Q: What surface of the target does this antibody Fv cover?

A: The target is a methylated-DNA--protein-cysteine methyltransferase from Chloroflexota. The Fv covers a helix rich in small residues, the start of another helix and nearby loops, where arginines meet acidic VH side chains. All structures and outcomes here are computed predictions, and none has been verified by measurement.

Q: The target sequence is: MGITFGTLTETPLGEISFYAGDNGLRRVAFTTLDVLKKTDDIEEIRPSLTGLETIGILLTELNEYLFGIRKSFSVKIDLTSIGEFQRQVLNMTAEIPYGQVRTYGELAKELGKPGASRAVGSALGSNPMPIVIPCHRVIGSDGGLRGYTDGIQTKAFLLSLEGHVVESGKVTKVLEH

The starting design is: VH: QVQLQESGAEVMKPGASVKISCKATGYLIAFYDTEWVKQRPGHGLEWIGEIEPSSGETYYNEKFKGKATFTADTSSNTAYMQLSSLTSEDSAVYYCARDNFYFDYWGQGTTLTVSS VL: DIELTQSPATLSVTPGDSVSLSCRASQSVDILLHWYQQKSHESPRLLIKYASDLHSGIPSRFSGSGSGTDFTLSINSVETEDFGMYFCQQAFDESSTFGGGTKLEIK

Here is the predicted structure of the unmutated complex.
Amino acid sequence: MGITFGTLTETPLGEISFYAGDNGLRRVAFTTLDVLKKTDDIEEIRPSLTGLETIGILLTELNEYLFGIRKSFSVKIDLTSIGEFQRQVLNMTAEIPYGQVRTYGELAKELGKPGASRAVGSALGSNPMPIVIPCHRVIGSDGGLRGYTDGIQTKAFLLSLEGHVVESGKVTKVLEH
Amino acid sequence: QVQLQESGAEVMKPGASVKISCKATGYLIAFYDTEWVKQRPGHGLEWIGEIEPSSGETYYNEKFKGKATFTADTSSNTAYMQLSSLTSEDSAVYYCARDNFYFDYWGQGTTLTVSS
Amino acid sequence: DIELTQSPATLSVTPGDSVSLSCRASQSVDILLHWYQQKSHESPRLLIKYASDLHSGIPSRFSGSGSGTDFTLSINSVETEDFGMYFCQQAFDESSTFGGGTKLEIK
């Protein structure tokens, strides 16, 4: 299987590295490329032509998003290696529009599992493609940010970039227009 | 740097109550759920329940409803568990842990001995 | 309730051996399965998250695999500091459950 890697070395969030295969984008991480390769135990067997196109699109779109220009991604994502429950949660999360938020409880309810807010949070905590799949848009019922795999400061930054006011670890309703 | 410091060992009489504290340093408890776990000698780990300190919301393992009560004080960055109507079966080590989708930091444990 | 069954209950090995510990769930927990180590007189320590992700600072001789109902923790070339208890934990529902544990001891 072909794999193509890419990185943005200097962003407001530090280095962001990613890789794509023959079916689209598979991974985004707030780390260096070398660390990502070790963490995921992934080899460069051969480049993927589709992967090269995907990485080229993501380099442009991610840069535009981080600088406030882009509000949605067109890059193709590959969830084929993701388990059924996690995939359901990630697909619902991918539908949350820029500048909006949902709660863990709301997502659990939409899955037909109103008592499963913790499972939803756990599935989001293992999101392989943060930003592109916008897990930062999922918050507690009180507006609390809860944890974030790459740090609560990153979640606060992304929410602020999207026009939310984040104070004392909570999203406020100041931007209700 | 993240550390959870529990209160010291307790020796209690049957029928009494005890309150175990879990003070966090290196993070704010308002941002993470705090979990409580029981371990009896020769037994495994048993989840008691959790508290979300920012909202005060709690969830208890059914086995511990009426036995354990969680509170939190975000201004002192400390979570608490009270155990009531103590019996010898409550003799155990009690842990608090930070929930970051998995329990990534644990307190050192509080040994509770309930003896007649 | 989701039950986690760990086997074997005890595993006696010599340092340098490679071992595998089993955790089986009574129903699917997807990849929401974590592994903890507890050495004698110590608190549990997170080893593996989401079935296979090595936690920061954990030696690479530890690895995890599985999804759904069947999970494995592997230790390549056991070291003397690895002896102790190993617990799996499911994070699929609100009633977070631990397995009964596997004791890894020196032969």

How are residues named?

A: Numbering runs sequentially along each chain, without an antibody scheme. Binder residues carry VH or VL, and all others belong to the target. Each candidate is compared with the parent, the best design so far.

Q: What does VH Y32H do?

A: Predicted affinity is lower, so the parent stays. In CDR-H1, the tyrosine rests against target G147, whereas the histidine cannot be placed reliably. The larger ring may cover this glycine better, though that is uncertain.

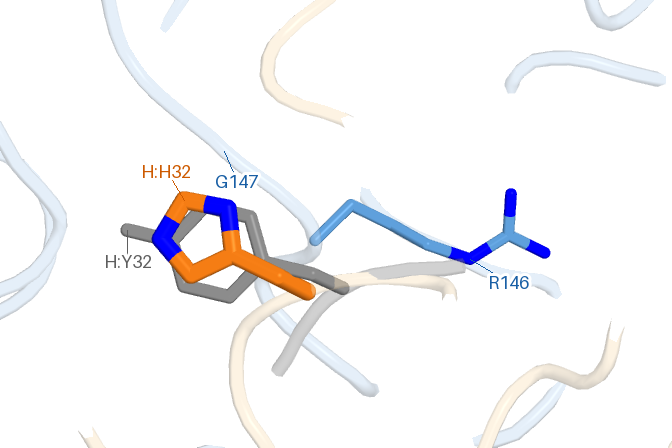
VH Y32H near target R146 and G147, with the old side chain gray, the new one orange and target residues blue. The close-ups each come from a single predicted structure, whose polar contacts are dashed; the text counts only contacts that most of the models share.

Q: And VL Y50S, in CDR-L2?

A: This candidate has higher predicted affinity and becomes the parent. The tyrosine lies across target S122, G125 and S126 and hydrogen-bonds to the S122 backbone, while the serine bonds to S126. Elsewhere, VH N100 gains a bond to the Y148 backbone and VH F101 reaches Y104 and S122, although some other contacts go. The smaller residue may let CDR-H3 settle closer.

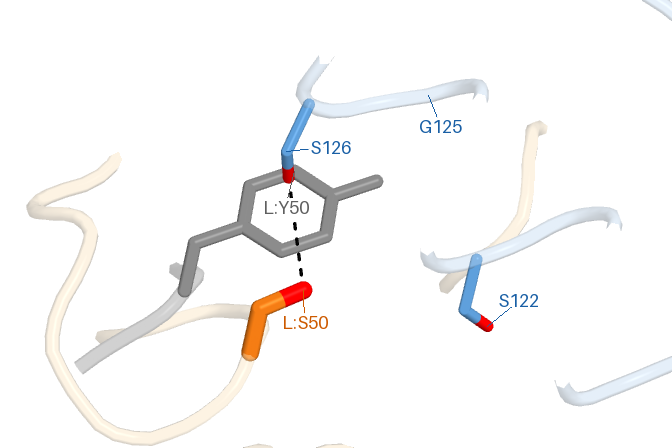
VL Y50S beside target S122, G125 and S126.

Q: How do VH A30N and VH E50M fare together?

A: They raise predicted affinity, and both carry forward. In CDR-H1, an alanine that only grazes target S168 and G169 becomes an asparagine whose amide bonds to the S168 backbone. In CDR-H2, methionine gives up the glutamate's salt bridge to R118 and makes little contact. That bridge may be dispensable because VH E35 and VH D99 also pair with R118, but neither mutation can be credited alone.

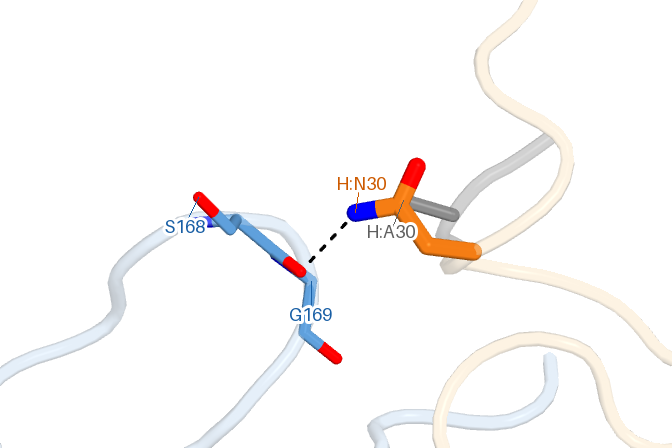
VH A30N with target S168 and G169.

Q: What about VH S54Y with VL D30E?

A: The pair lowers predicted affinity and is dropped. VH S54, in CDR-H2, hydrogen-bonds to target D142 and, through its backbone, to K170; tyrosine merely leans on them. The longer VL E30, in CDR-L1, keeps the bonds to the F85 and Q86 backbone and adds E84. The lost VH bonds, along with weakened CDR-H1 contact, may outweigh that addition.

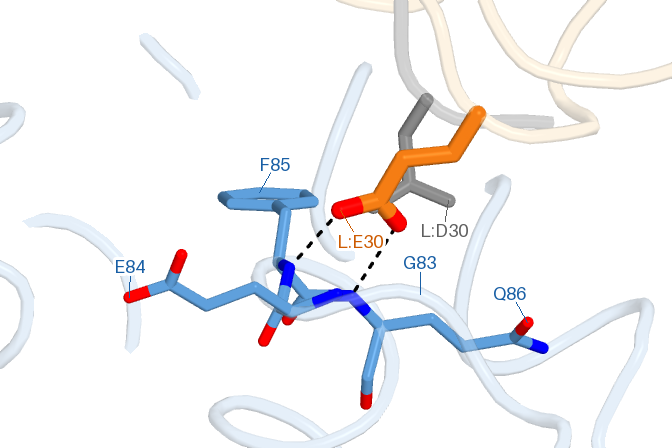
VL D30E alongside target G83, E84, F85 and Q86.

Q: What follows from VH F31Y?

A: Predicted affinity is higher, making this the new parent. Either ring sits against target L145, I152 and G169, with the same backbone bonds to R146 and G147. The contacts therefore do not explain the benefit of the added hydroxyl.

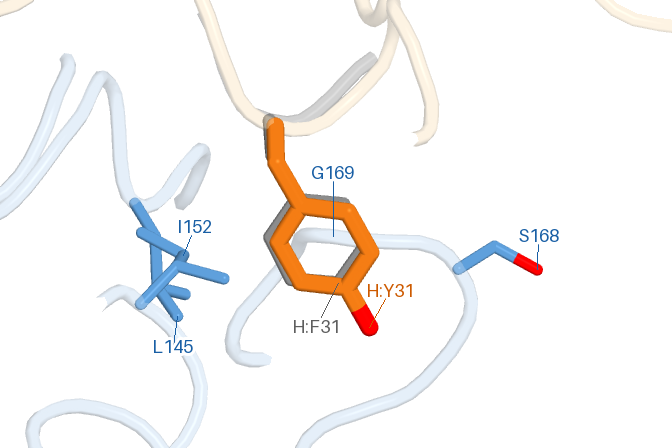
VH F31Y among target L145, I152, S168 and G169.

Q: Suppose VH N30S, VH N100H and VL E94S come together.

A: Predicted affinity is much lower, and none is kept. VL E94, in CDR-L3, lies along target G115 through R118 and bonds to the S117 and R118 backbone, while serine hardly reaches that stretch. VH S30 loses the bond to S168. VH H100, in CDR-H3, preserves the Y148 bond and adds contact with G147. The serines look the likelier causes, but the effects are not separated.

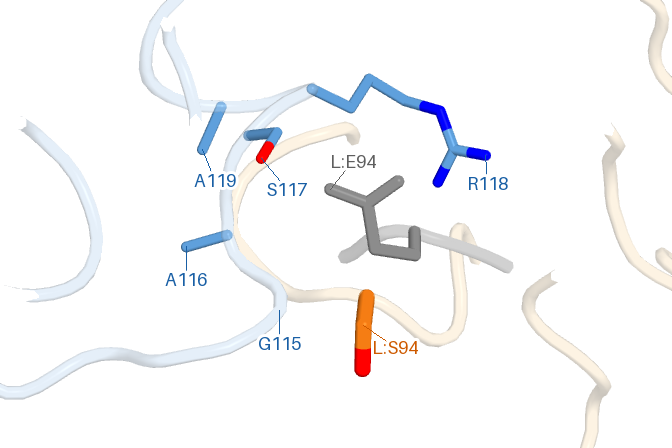
VL E94S by the target stretch from G115 to A119.

Q: And VL E94Y on its own?

A: It gives lower predicted affinity, so glutamate stays. Tyrosine retains only the bond from its own backbone to target R118. S117 and R118 begin a helix, where exposed backbone NH groups generally welcome a carboxylate. The glutamate probably caps that helix end in a way tyrosine cannot.

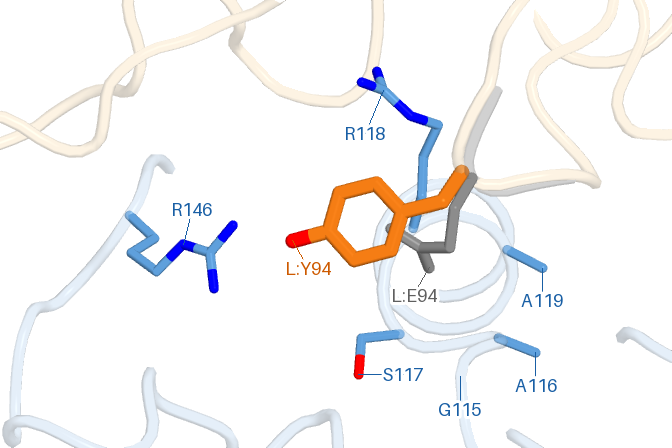
VL E94Y with target G115 to A119 and R146.

Q: What happens with VH S55N, VL L32T and VL E94H?

A: Predicted affinity falls, leaving the parent in place. VL L32, in CDR-L1, touches target F85, A119, S122 and A123, but the smaller threonine reaches only A119. VL H94 loses the glutamate's side-chain hold on the helix start, while VH N55 meets D142 just as serine does. Either VL loss could explain the result, despite new contacts elsewhere with S122 and G125.

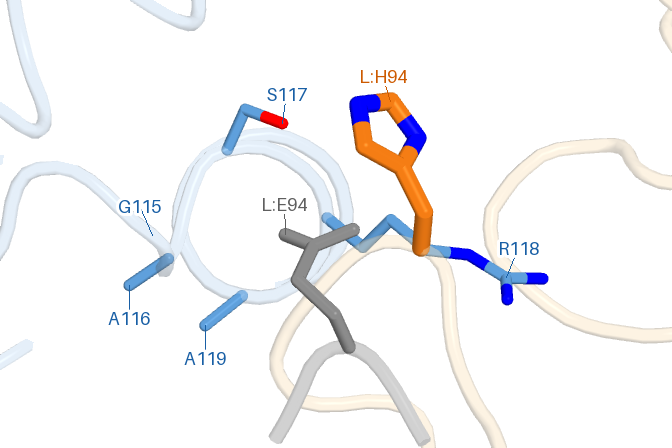
VL E94H near target G115, A116, S117, R118 and A119.

Q: How does VL F92L compare?

A: Its predicted affinity is far lower, and phenylalanine is retained. This CDR-L3 ring contacts target F85 and K113, whereas leucine only brushes A116 and A119. Some CDR-H1 contacts also disappear. Being hydrophobic seems insufficient here, and the reach and flat face of the ring probably matter.

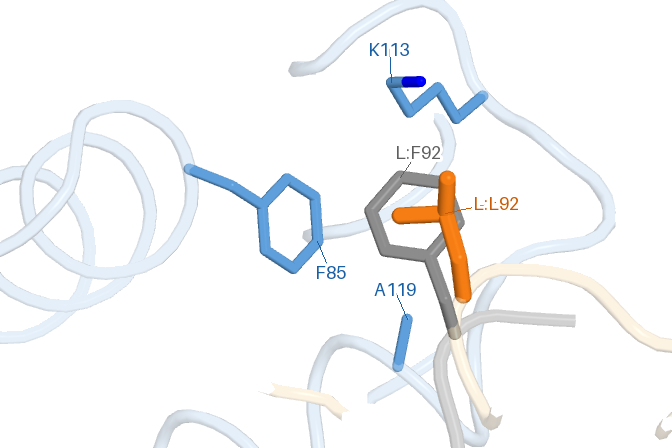
VL F92L with target F85, K113 and A119.

Q: What of VH M50E, VL I31N and VL S50Y?

A: Together they lower predicted affinity sharply and are discarded. VH E50 restores the salt bridge to target R118, and VL Y50 trades the serine's S126 bond for contact with G125 and S126. VL position 31 stays at the fringe, near Q86. Both reversions undo parts of earlier gains, which may explain the drop, and VL L32 also loses A119. An extra salt bridge is no guarantee of improvement.

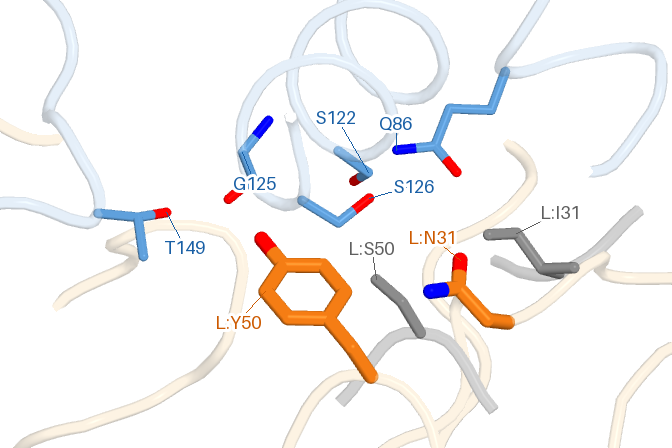
VL S50Y and VL I31N with target Q86, S122, G125, S126 and T149.

Q: What does VH S54Y do alone?

A: Predicted affinity is much lower, so serine remains. The hydrogen bonds to target D142 and K170 vanish, leaving the ring simply touching K170. Contacts of VH Y31 with L145 and VL E94 with S117 go too. This site appears to suit a small polar group, and bulk may shift the wider interface.

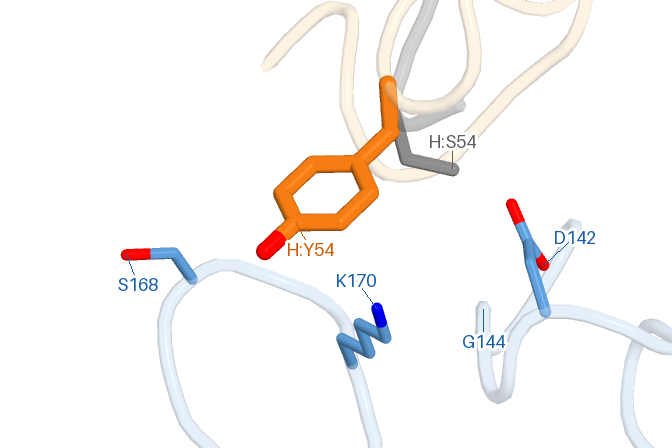
VH S54Y amid target D142, G144, S168 and K170.

Q: And VH E52Y, VL L32F and VL S50Y in combination?

A: Predicted affinity rises, and all three enter the parent. VH E52, in CDR-H2, pairs with target R146 but sits near the like-charged D142. Tyrosine removes that likely repulsion and rests on G144 and R146, while VH E57 picks up a salt bridge to R146. VL F32 keeps F85, S122 and A123, exchanging A119 for Q86. VL Y50 gives up the serine's S126 bond but covers S122, G125 and S126 and bonds to the G125 backbone. Since serine does better there in an earlier parent, tyrosine may suit these new neighbours or simply be carried by the other mutations.

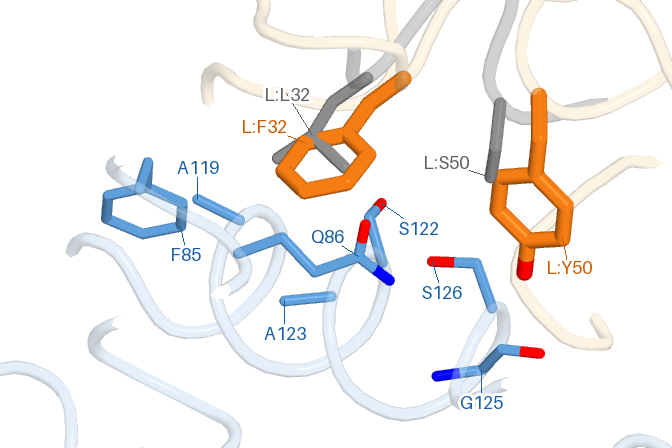
VL L32F and VL S50Y with target F85, Q86, S122, A123, G125 and S126.

Q: How does VL E94V turn out?

A: It is lower in predicted affinity and is not kept. Valine's backbone bonds to target G115 and R118, but its nonpolar side chain cannot replace the glutamate's bonds to the S117 and R118 backbone. That fits the helix-capping interpretation.

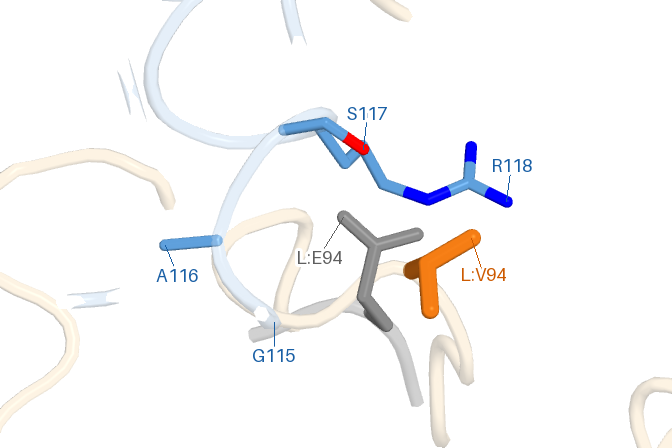
VL E94V beside target G115, A116, S117 and R118.

Q: What about its neighbour, with VL D93W?

A: Predicted affinity drops, so aspartate stays. Tryptophan lies against target G115 and A116, but the backbone bond from this position to R118 is lost, as is that from VL A91 to S122. VH S54 changes partners as well. The large ring may gain surface at the cost of displacing CDR-L3.

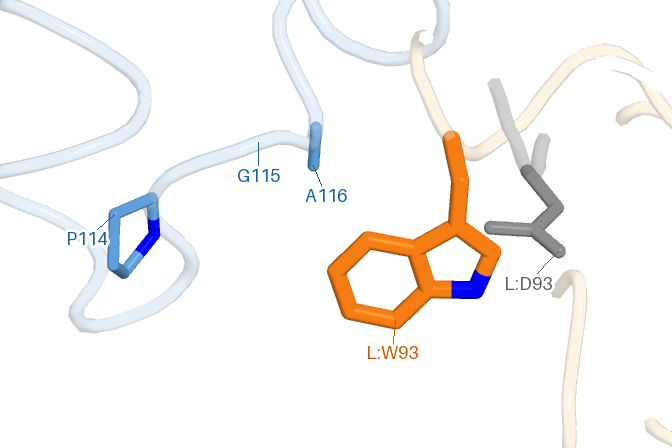
VL D93W near target P114, G115 and A116.

Q: And VH M50E paired with VL E94Y?

A: This candidate has lower predicted affinity, and the parent stands. VH E50 again forms the salt bridge to target R118 that methionine lacks. VL Y94 touches R118 and bonds through its backbone to G115 and R118, but loses the glutamate's bonds to the helix start. The bridge apparently does not compensate.

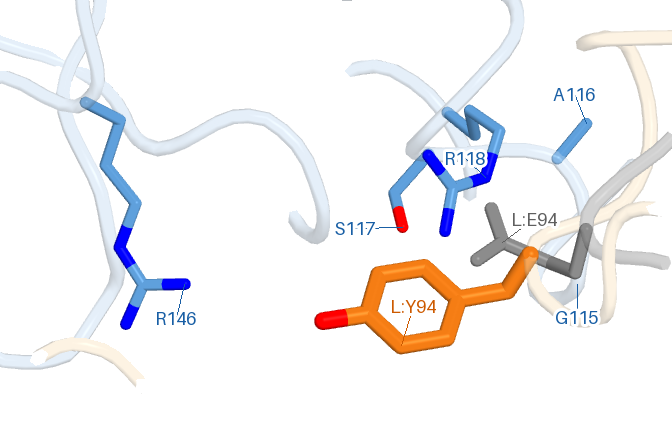
VL E94Y alongside target G115 to R118 and R146.

Q: What comes of VL F32T with VL D93N?

A: Predicted affinity is far lower, and neither carries forward. Threonine keeps only target S122, giving up the ring's contacts with F85, Q86 and A123. VL N93 preserves the backbone bond to R118. Losing the ring is the more plausible cause, although removing the aspartate's charge could contribute.

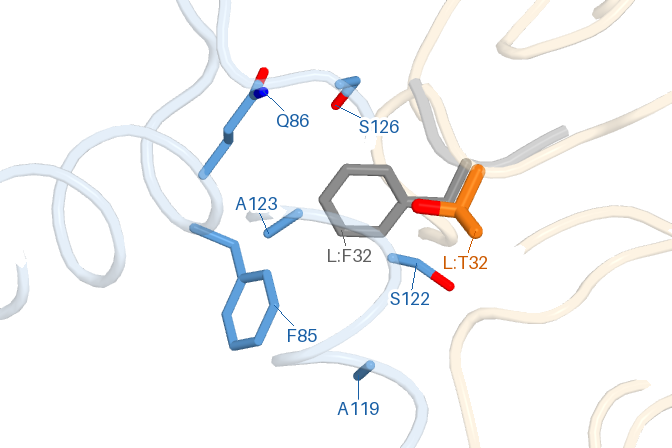
VL F32T with target F85, Q86, A119, S122, A123 and S126.

Q: Which design is best overall?

A: It carries VH A30N, VH F31Y, VH E50M, VH E52Y and VL L32F, with VL Y50 back as it starts. Its predicted affinity is much higher than the starting design's, and its interface is modelled with confidence.

Its sequence is: VH: QVQLQESGAEVMKPGASVKISCKATGYLINYYDTEWVKQRPGHGLEWIGMIYPSSGETYYNEKFKGKATFTADTSSNTAYMQLSSLTSEDSAVYYCARDNFYFDYWGQGTTLTVSS VL: DIELTQSPATLSVTPGDSVSLSCRASQSVDIFLHWYQQKSHESPRLLIKYASDLHSGIPSRFSGSGSGTDFTLSINSVETEDFGMYFCQQAFDESSTFGGGTKLEIK

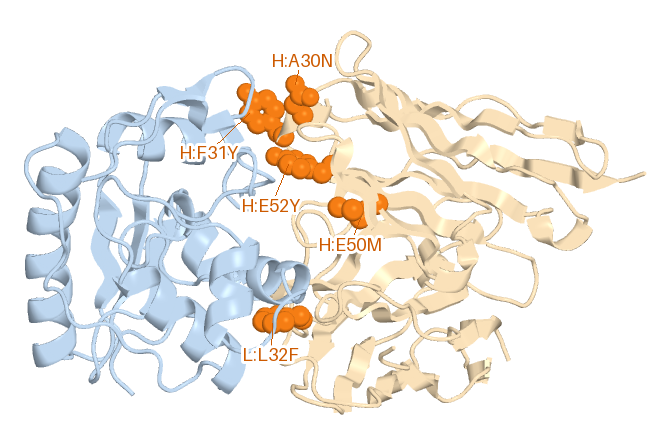
The whole final complex, with the target pale blue, the binder pale orange and side chains that differ from the start as orange spheres.

Q: What does this target want from a binder?

A: The predictions favor aromatic rings around target F85, supplied by VL F32 and VL F92, and glutamate at VL 94 for the helix start at S117 and R118. They favor tyrosines at VH 31 and VH 32 over L145, G147 and I152, and a small hydrogen-bonding residue at VH 54 beside D142. VH F101 covers a glycine-rich patch, and acids meet the arginines: VH E35 and VH D99 at R118, VH D33 and VH E57 at R146. Those positions are never varied.

Neutral residues at VH 50 and VH 52 are favored, though only in combinations, and the choice at VL 50 may depend on its neighbours. The predictions argue against replacing VL E94, shrinking VL 32 or VL 92, and putting bulky rings at VH 54 or VL 93.